User: Which surface does this 70-residue minibinder cover on its target, a helix-turn-helix domain-containing protein from Bacteroidota?

Target: MVSLRCKIIVQQELDRIGIPYLSVNLGSVETESSIPCDQMEELKESLKRVGLEILEDKKNILIDKIKLAINELVQSREDATRVNYSDFISEKLDYDYTYLSNIFSEVEGITIQQYLIALKIERVKEFLLYDELSITEISDRMNYSSVSHLSNQFKKVTGLSPSSFYQSKK

Starting binder: DEDEDEEEVREAIRIARRNRVEYPIFLDGRVTLLFDGLDENGNPRAFQRFTVRFTDDQNRRFYRRWRRLQ

Backbone model:
Amino acid sequence: MVSLRCKIIVQQELDRIGIPYLSVNLGSVETESSIPCDQMEELKESLKRVGLEILEDKKNILIDKIKLAINELVQSREDATRVNYSDFISEKLDYDYTYLSNIFSEVEGITIQQYLIALKIERVKEFLLYDELSITEISDRMNYSSVSHLSNQFKKVTGLSPSSFYQSKK
Amino acid sequence: DEDEDEEEVREAIRIARRNRVEYPIFLDGRVTLLFDGLDENGNPRAFQRFTVRFTDDQNRRFYRRWRRLQ
């Protein structure tokens, strides 16, 4: 339903704006010619309302690759204990880390390190709420130096202790 | 509507699987699916990001279904 509905919505918006197209598939649209800038912007705004985003800017594509790499690092059990994230990202994307750090901060307004911490805390929330692990188990899995380190970072990011967060969501 | 909420979760799962998303990004009540920049034919994708804001219950359902598929 959502996938078919998204395709129908894309077709409807292309028709409404007047953009000729050859085919519409999930994740792709084939057009006969380049889309004028004003029509492209209108299309982007319309699709964004249903959660679809067109990425044409090379900077934004690189940002998404950085986010994928960081998220993989946070979620992968194989890499949980090996955390020089700057080397990991630099090697995976084949760019100097300083370059990646600068462009990420420029575009996102936060550092790669701040983004990494935010994702780690989201992972902690998932463990607390969905896997019902103890804070000690989470600290070990996420390679925190101590439960106190985890709790302090969690409170800094969320404004709540892990136990208070769990009670507010239970 | 509970049936519509569940179908929305199922569709997000289908999108993630069809596009070979290994690690959905969970952040700030949103689930973001980032696609590799190429489709199955090696052509650039027109849509390389899908973001949906789920309720807490939908996030739980998505997370649990996604983990079972791993």

Expert: It covers a broad surface running from the target's N-terminus, along the strand and loops at G51 to L55, and across the helical stretches D64 to Q75 and A118 to D131. All structures and outcomes here come from comparing computed models, with nothing measured. Each step mutates the current lead, the best design so far.

User: What happens with F26→L and D28→T?

Expert: The variant is predicted to bind far more weakly than the starting design. Binder F26, in the first strand, rests against target E126, while loop residue D28 sits near the like-charged target E122. Threonine should ease that repulsion, yet the binder can no longer be placed reliably. Losing the aromatic ring may be the cost, though either mutation could be responsible.

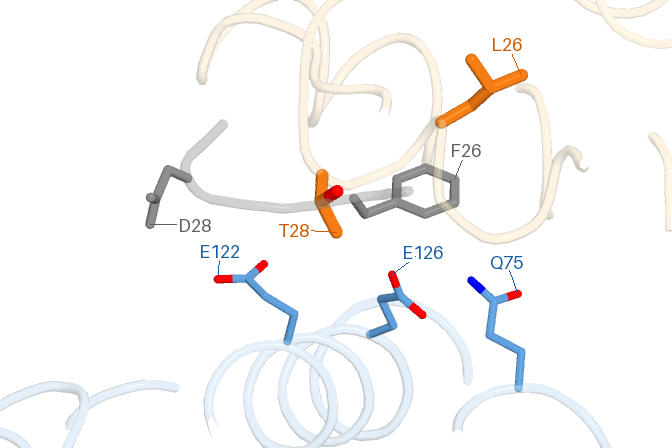
F26→L and D28→T, with old side chains gray, new ones orange, and target Q75, E122 and E126 blue. These views use one predicted model apiece and draw its polar contacts as dashes; the discussion ignores those that don't recur across predictions.

User: What about L27→I, R49→H and Y63→F?

Expert: That combination scores far below the start, with no dependable pose. Binder L27 originally meets target A118, L119 and E122. In the third strand, R49 forms salt bridges to target E53 and D64, and in the second helix, Y63 hydrogen-bonds to target R123 and D131. Histidine is mostly uncharged and phenylalanine lacks the hydroxyl, so both sets of polar links probably suffer.

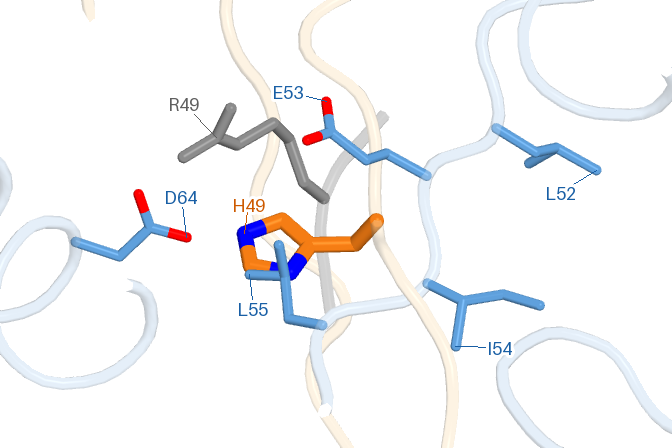
R49→H beside target E53, L55 and D64.

User: And Y23→R with A46→Y?

Expert: This is expected to be a much weaker binder. Both positions lie in binder loops: Y23 leans on target E72 and Q75 and bonds to N71 through its backbone, while A46 touches target V29. Tyrosine may be too bulky to replace alanine, but the variant's placement is too uncertain to tell.

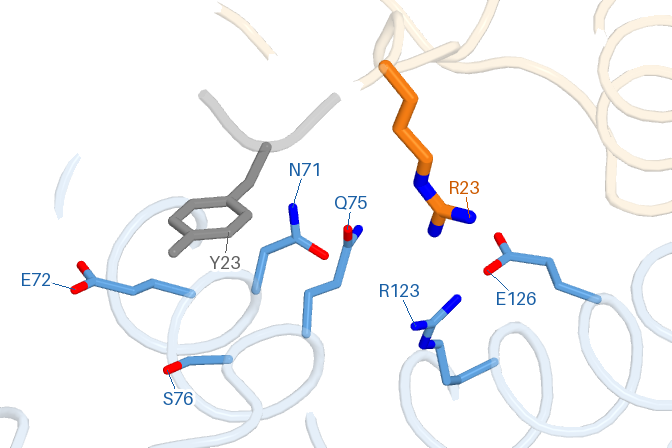
Y23→R near target N71, E72 and Q75.

User: How do E11→V, I25→S and Q48→V fare?

Expert: They score far below the start and leave the pose unresolved. Binder E11, in the first helix, hydrogen-bonds to target S3, which valine's side chain cannot do. Strand residues I25 and Q48 contact target N71 and L55 respectively, and shortening them may loosen that fit.

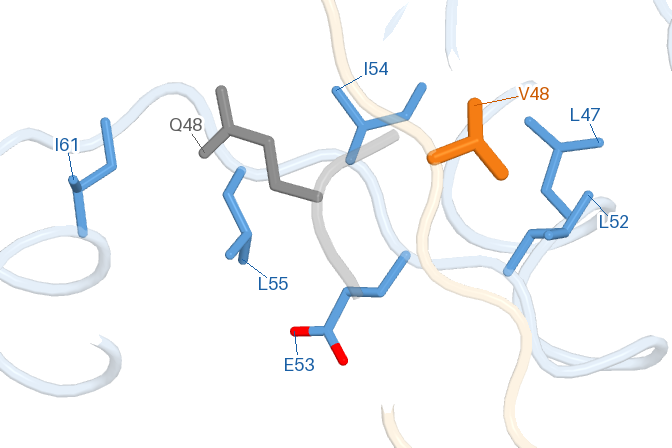
Q48→V with target L52, E53, I54 and L55.

User: What do L34→Y and R49→I do?

Expert: Predicted binding is much weaker, and no trustworthy complex emerges. Binder L34, in the second strand, lies against target D64 and L68. Isoleucine at 49 cannot reproduce arginine's salt bridges to target E53 and D64, a plausible cost, although this step does not separate the mutations.

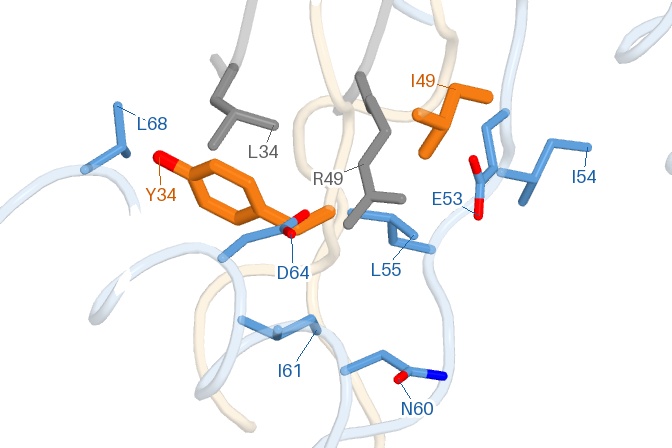
R49→I and L34→Y around target E53, L55, D64 and L68.

User: And L34→R with F50→L?

Expert: The pair scores far below the start, without a settled pose. Arginine brings a charge to a position facing the nonpolar target L68, even if target D64 offers a possible partner. Leucine at 50 removes the ring that the binder's third strand lays against target L52. Either could spoil a hydrophobic contact.

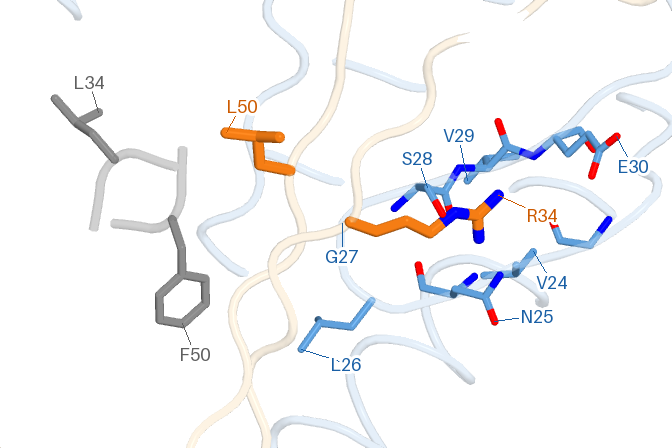
L34→R and F50→L with the target stretch from S23 to E30.

User: What comes of R45→L, F50→Q and Y63→K?

Expert: A far weaker binder is expected, and its position is unclear. Binder loop residue R45 has no consistent partner. The other mutations replace aromatic rings with flexible polar chains, likely sacrificing the contact of F50 with target L52 and those of Y63 with target E126, Y130 and D131.

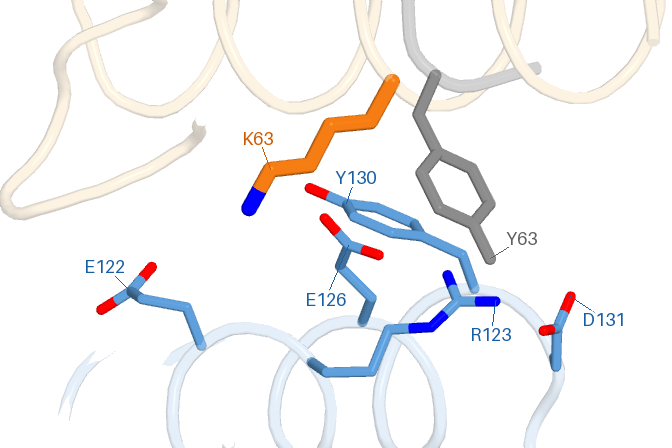
Y63→K among target R123, E126, Y130 and D131.

User: How about I15→V and R60→Q?

Expert: This variant is predicted to bind much more weakly, so the starting design remains the current lead. Binder I15, in the first helix, touches target L26, and R60, in the second, rests on target Y130. The shorter replacements may fail to reach, though there is no reliable pose to confirm it.

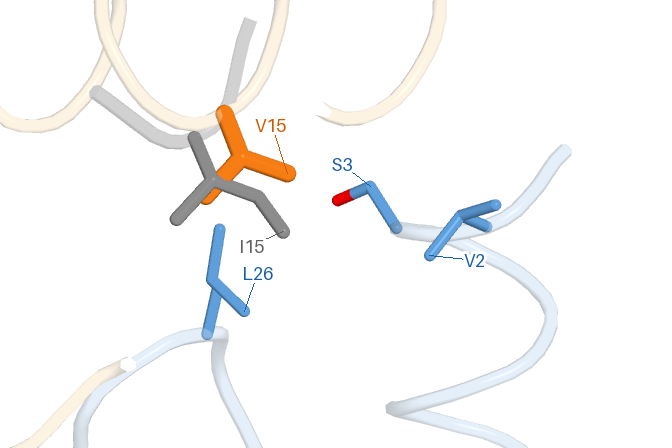
I15→V near target V2, S3 and L26.

User: What happens with L34→Y, F47→L and R60→K?

Expert: This design scores above the start and becomes the current lead, carrying all three mutations. Binder Y34 keeps the contacts with target D64 and L68 and adds a hydrogen bond to D64, so a ring with a polar tip seems to suit this mixed patch. The pose shifts: loop position 47 leaves target V10, G27, V29 and L47 for L55, D64 and L68. Binder K60 still meets target Y130, whose backbone gains a hydrogen bond from binder R64.

No single mutation can take the credit, but the result makes R49→I the likelier culprit in the earlier pairing with L34→Y.

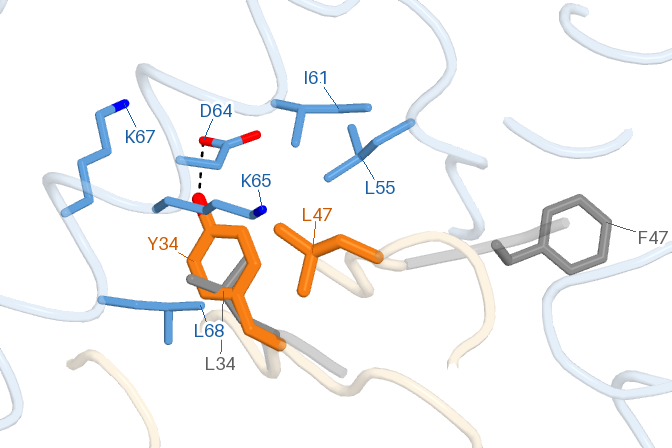
F47→L and L34→Y beside target L55, D64 and L68.

User: What about I25→G and K60→A?

Expert: They score far below the current lead, and the pose becomes uncertain. Binder I25 lies against target K67 and N71, and K60 against target Y130. Glycine and alanine offer little surface in their place, and glycine may also destabilize the first strand.

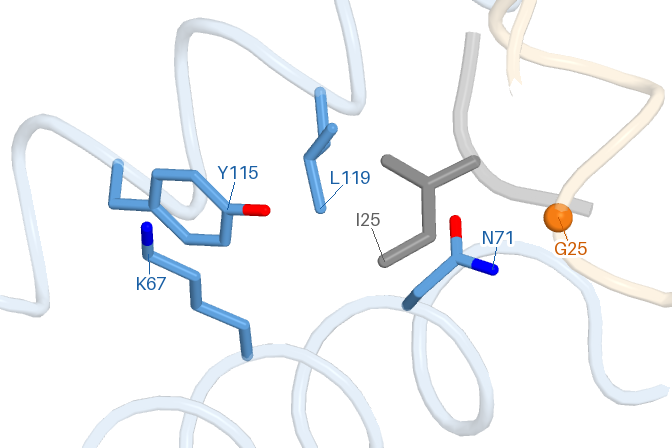
I25→G with target K67, N71, Y115 and L119.

User: And Y23→W with L27→Y?

Expert: Binding is predicted to be far weaker, with no clear placement. Binder Y23 contacts target E72 and Q75, while L27, in the first strand, nestles among target Y115, A118, L119 and E122. Both replacements are larger, so crowding is a reasonable guess.

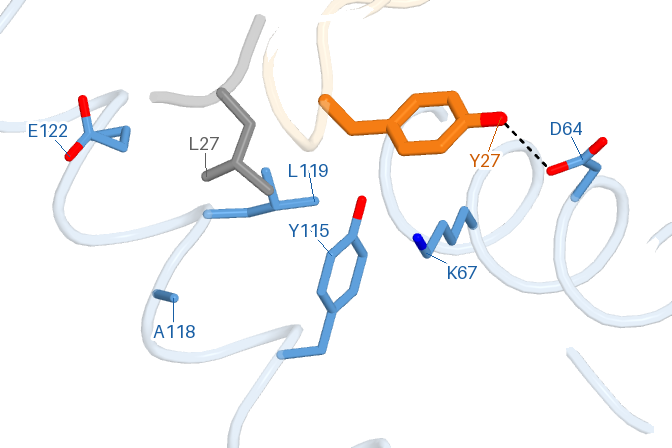
L27→Y near target Y115, A118, L119 and E122.

User: How do L47→F and N59→L fare?

Expert: The design is predicted to bind more tightly, and both mutations join the current lead. Phenylalanine returns to position 47 in different surroundings from the start. It lies against target L55, I61, D64 and K65 and makes a backbone-to-backbone hydrogen bond with L55, so the ring may fill this site better than leucine. In the second helix, L59 gives up asparagine's hydrogen bond to target Y130 and only grazes it. The contacts point to position 47, without isolating it.

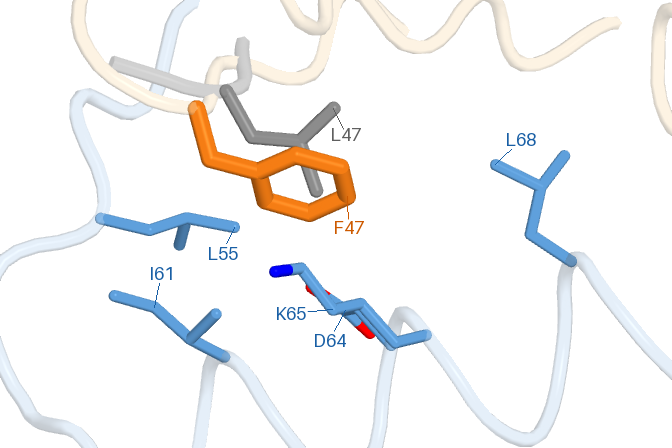
L47→F among target L55, I61, D64, K65 and L68.

User: What do L27→Y and L59→A do?

Expert: They score far below the current lead. Binder Y27 touches target Y115 and L119 but loses leucine's contacts with A118 and E122. Position 59 only brushes target Y130 before and after. Binder F50 gains contact with target L52 and D28 leaves the like-charged target E122, apparently without compensating. Since both variants containing Y27 fare poorly, tyrosine probably fits this site badly.

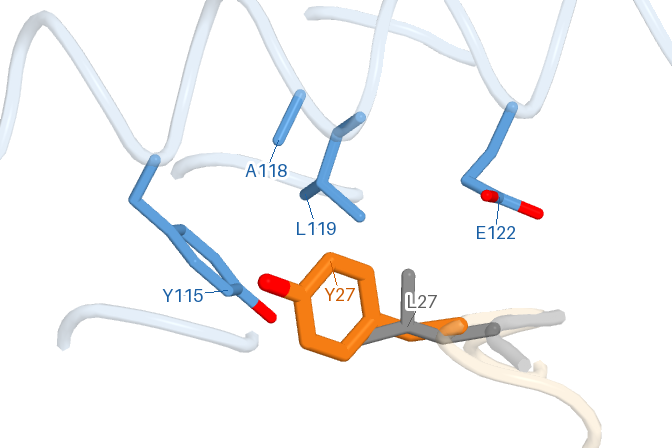
L27→Y with target Y115, A118, L119 and E122.

User: And I25→V, F26→T and L59→E?

Expert: This is expected to be a far weaker binder, with no well-defined pose. Two neighbors in the first strand shrink together, probably reducing the contact of I25 with target K67 and N71 and of F26 with target E126. Glutamate also adds a charge at position 59, on the fringe of the interface.

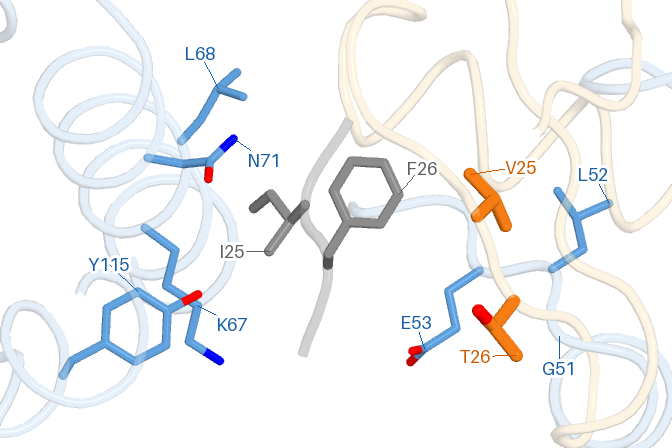
F26→T and I25→V with target residues including K67, L68 and N71.

User: What comes of I15→L, F26→Q and A46→K?

Expert: Much weaker binding is predicted, and the binder's location is in doubt. In the current lead, I15 meets target S3 and A46 skims target I54. Glutamine at 26 again removes the ring beside target E126, a recurring suspect, though always accompanied by other mutations.

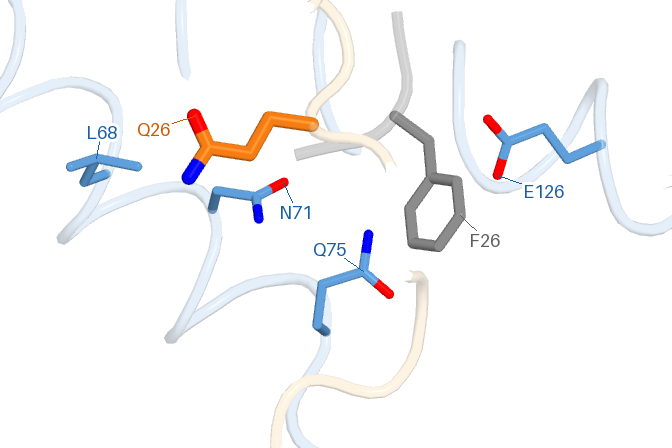
F26→Q near target L68, N71, Q75 and E126.

User: How about E4→F and D36→W?

Expert: The pair scores far below the current lead and cannot be positioned with confidence. Binder E4, in the first helix, hardly reaches target R5, and loop residue D36 hardly reaches target K65. Such slight contacts do not explain the drop, though large aromatics might disturb the binder itself.

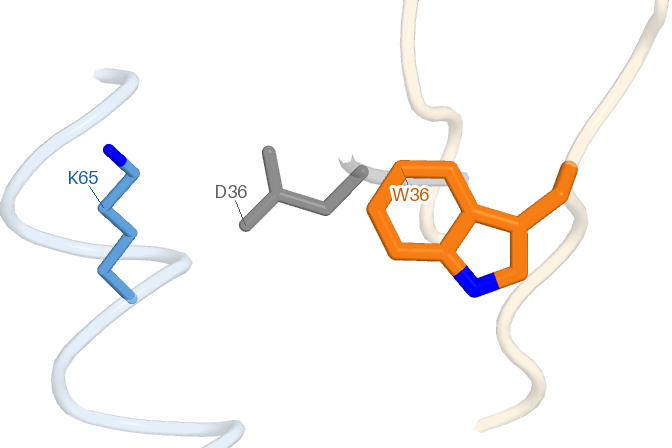
D36→W beside target K65.

User: And E7→L with F35→Y?

Expert: A much weaker binder is expected, again with an uncertain pose. Neither E7 in the binder's first helix nor F35 in its second strand consistently touches the target in the current lead, so the contacts offer no explanation.

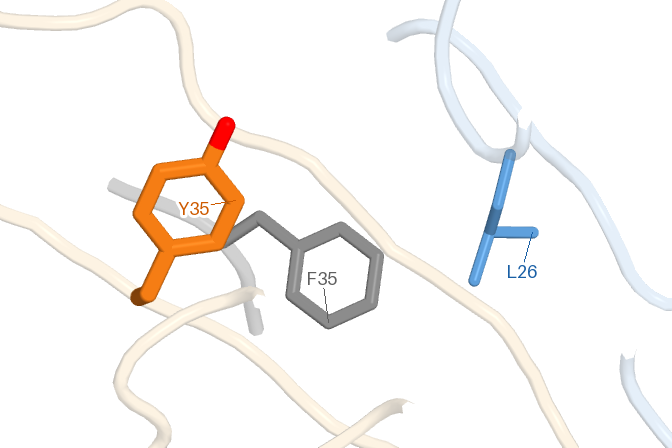
F35→Y with target L26.

User: What happens with Y23→R and L38→P?

Expert: This is expected to be a stronger binder, and it becomes the current lead with both mutations. Binder R23 keeps tyrosine's backbone hydrogen bond to target N71 and its contacts with E72 and Q75. Its positive charge may suit E72, although no salt bridge appears. Loop position 38 has no regular target contact either way, but proline could stiffen the loop. Elsewhere, binder Q48 and F50 gain contacts with target I54 and L52 respectively.

Y23→R also appears in the poorly scoring pair with A46→Y, so the partner mutation or the surrounding design seems to matter.

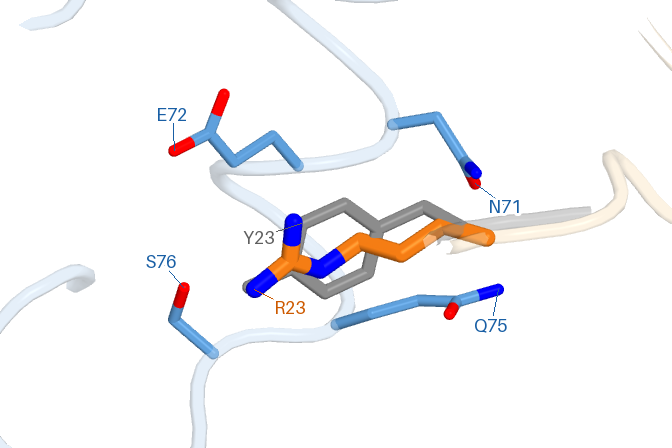
Y23→R beside target N71, E72, Q75 and S76.

User: What about E8→Q, L27→N and F50→R?

Expert: The variant scores below the current lead. In the first helix, Q8 loses a faint contact with target R5. Binder N27 keeps target L119 but loses E122, and R50 gives up phenylalanine's hold on target G51 and L52. The pose shifts, bringing binder I25 to target L119 and giving the D28 backbone a hydrogen bond to target E122. Meanwhile, binder E11 loses its bond to target S3, and F47 parts from target L55. Polar side chains seem poorly matched to the leucines facing positions 27 and 50.

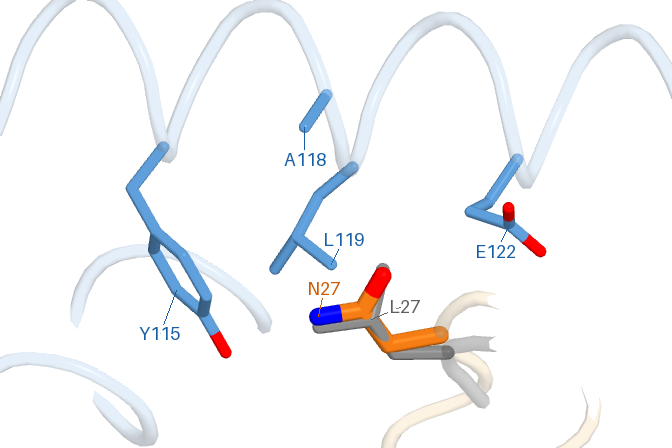
L27→N near target Y115, A118, L119 and E122.

User: Which design is best overall, and what does this target want from a binder?

Expert: The best carries Y23→R, L34→Y, L38→P, N59→L and R60→K, with F47 restored, and is predicted to bind far more tightly than the start, in a confidently modelled complex.

Final binder: DEDEDEEEVREAIRIARRNRVERPIFLDGRVTLYFDGPDENGNPRAFQRFTVRFTDDQLKRFYRRWRRLQ

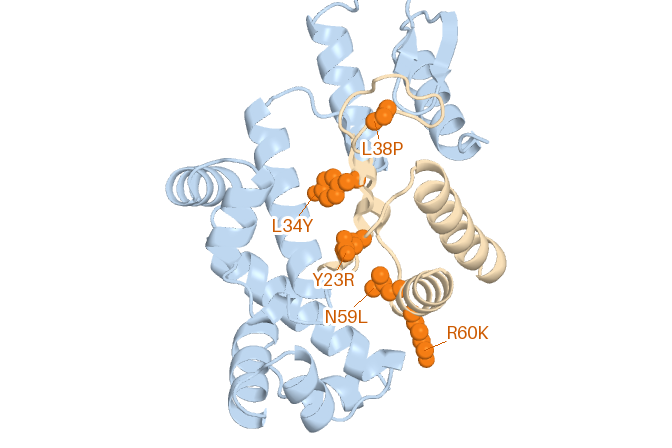
The whole final complex, with the target pale blue, the binder pale orange, and side chains that differ from the start as orange spheres.

The predictions favor backbone pairing of binder F47, R49 and T51 with target L55, E53 and G51. Along that edge they favor phenylalanine at 47 and 50 for the hydrophobic patches, arginine at 49 for target E53 and D64, and tyrosine at nearby 34 to bond with target D64 while covering L68.

Against the target's helices, the backbone of binder positions 23 and 24 bonds to target N71, with 24 also reaching Q75. The favored side chains that follow are hydrophobic: isoleucine at 25, an aromatic ring at 26 and leucine at 27. The binder's second helix supplies a long basic side chain at 60 against target Y130, a tyrosine at 63 bonding to target R123 and D131, and salt bridges from D56 and R67 to target K169 and D131.

The predictions argue against shrinking 25 or 26, placing tyrosine or asparagine at 27, removing the charge at 49, or making 50 polar. Because every step combines mutations, these preferences remain inferences, and even positions with little target contact cannot be assumed free to change.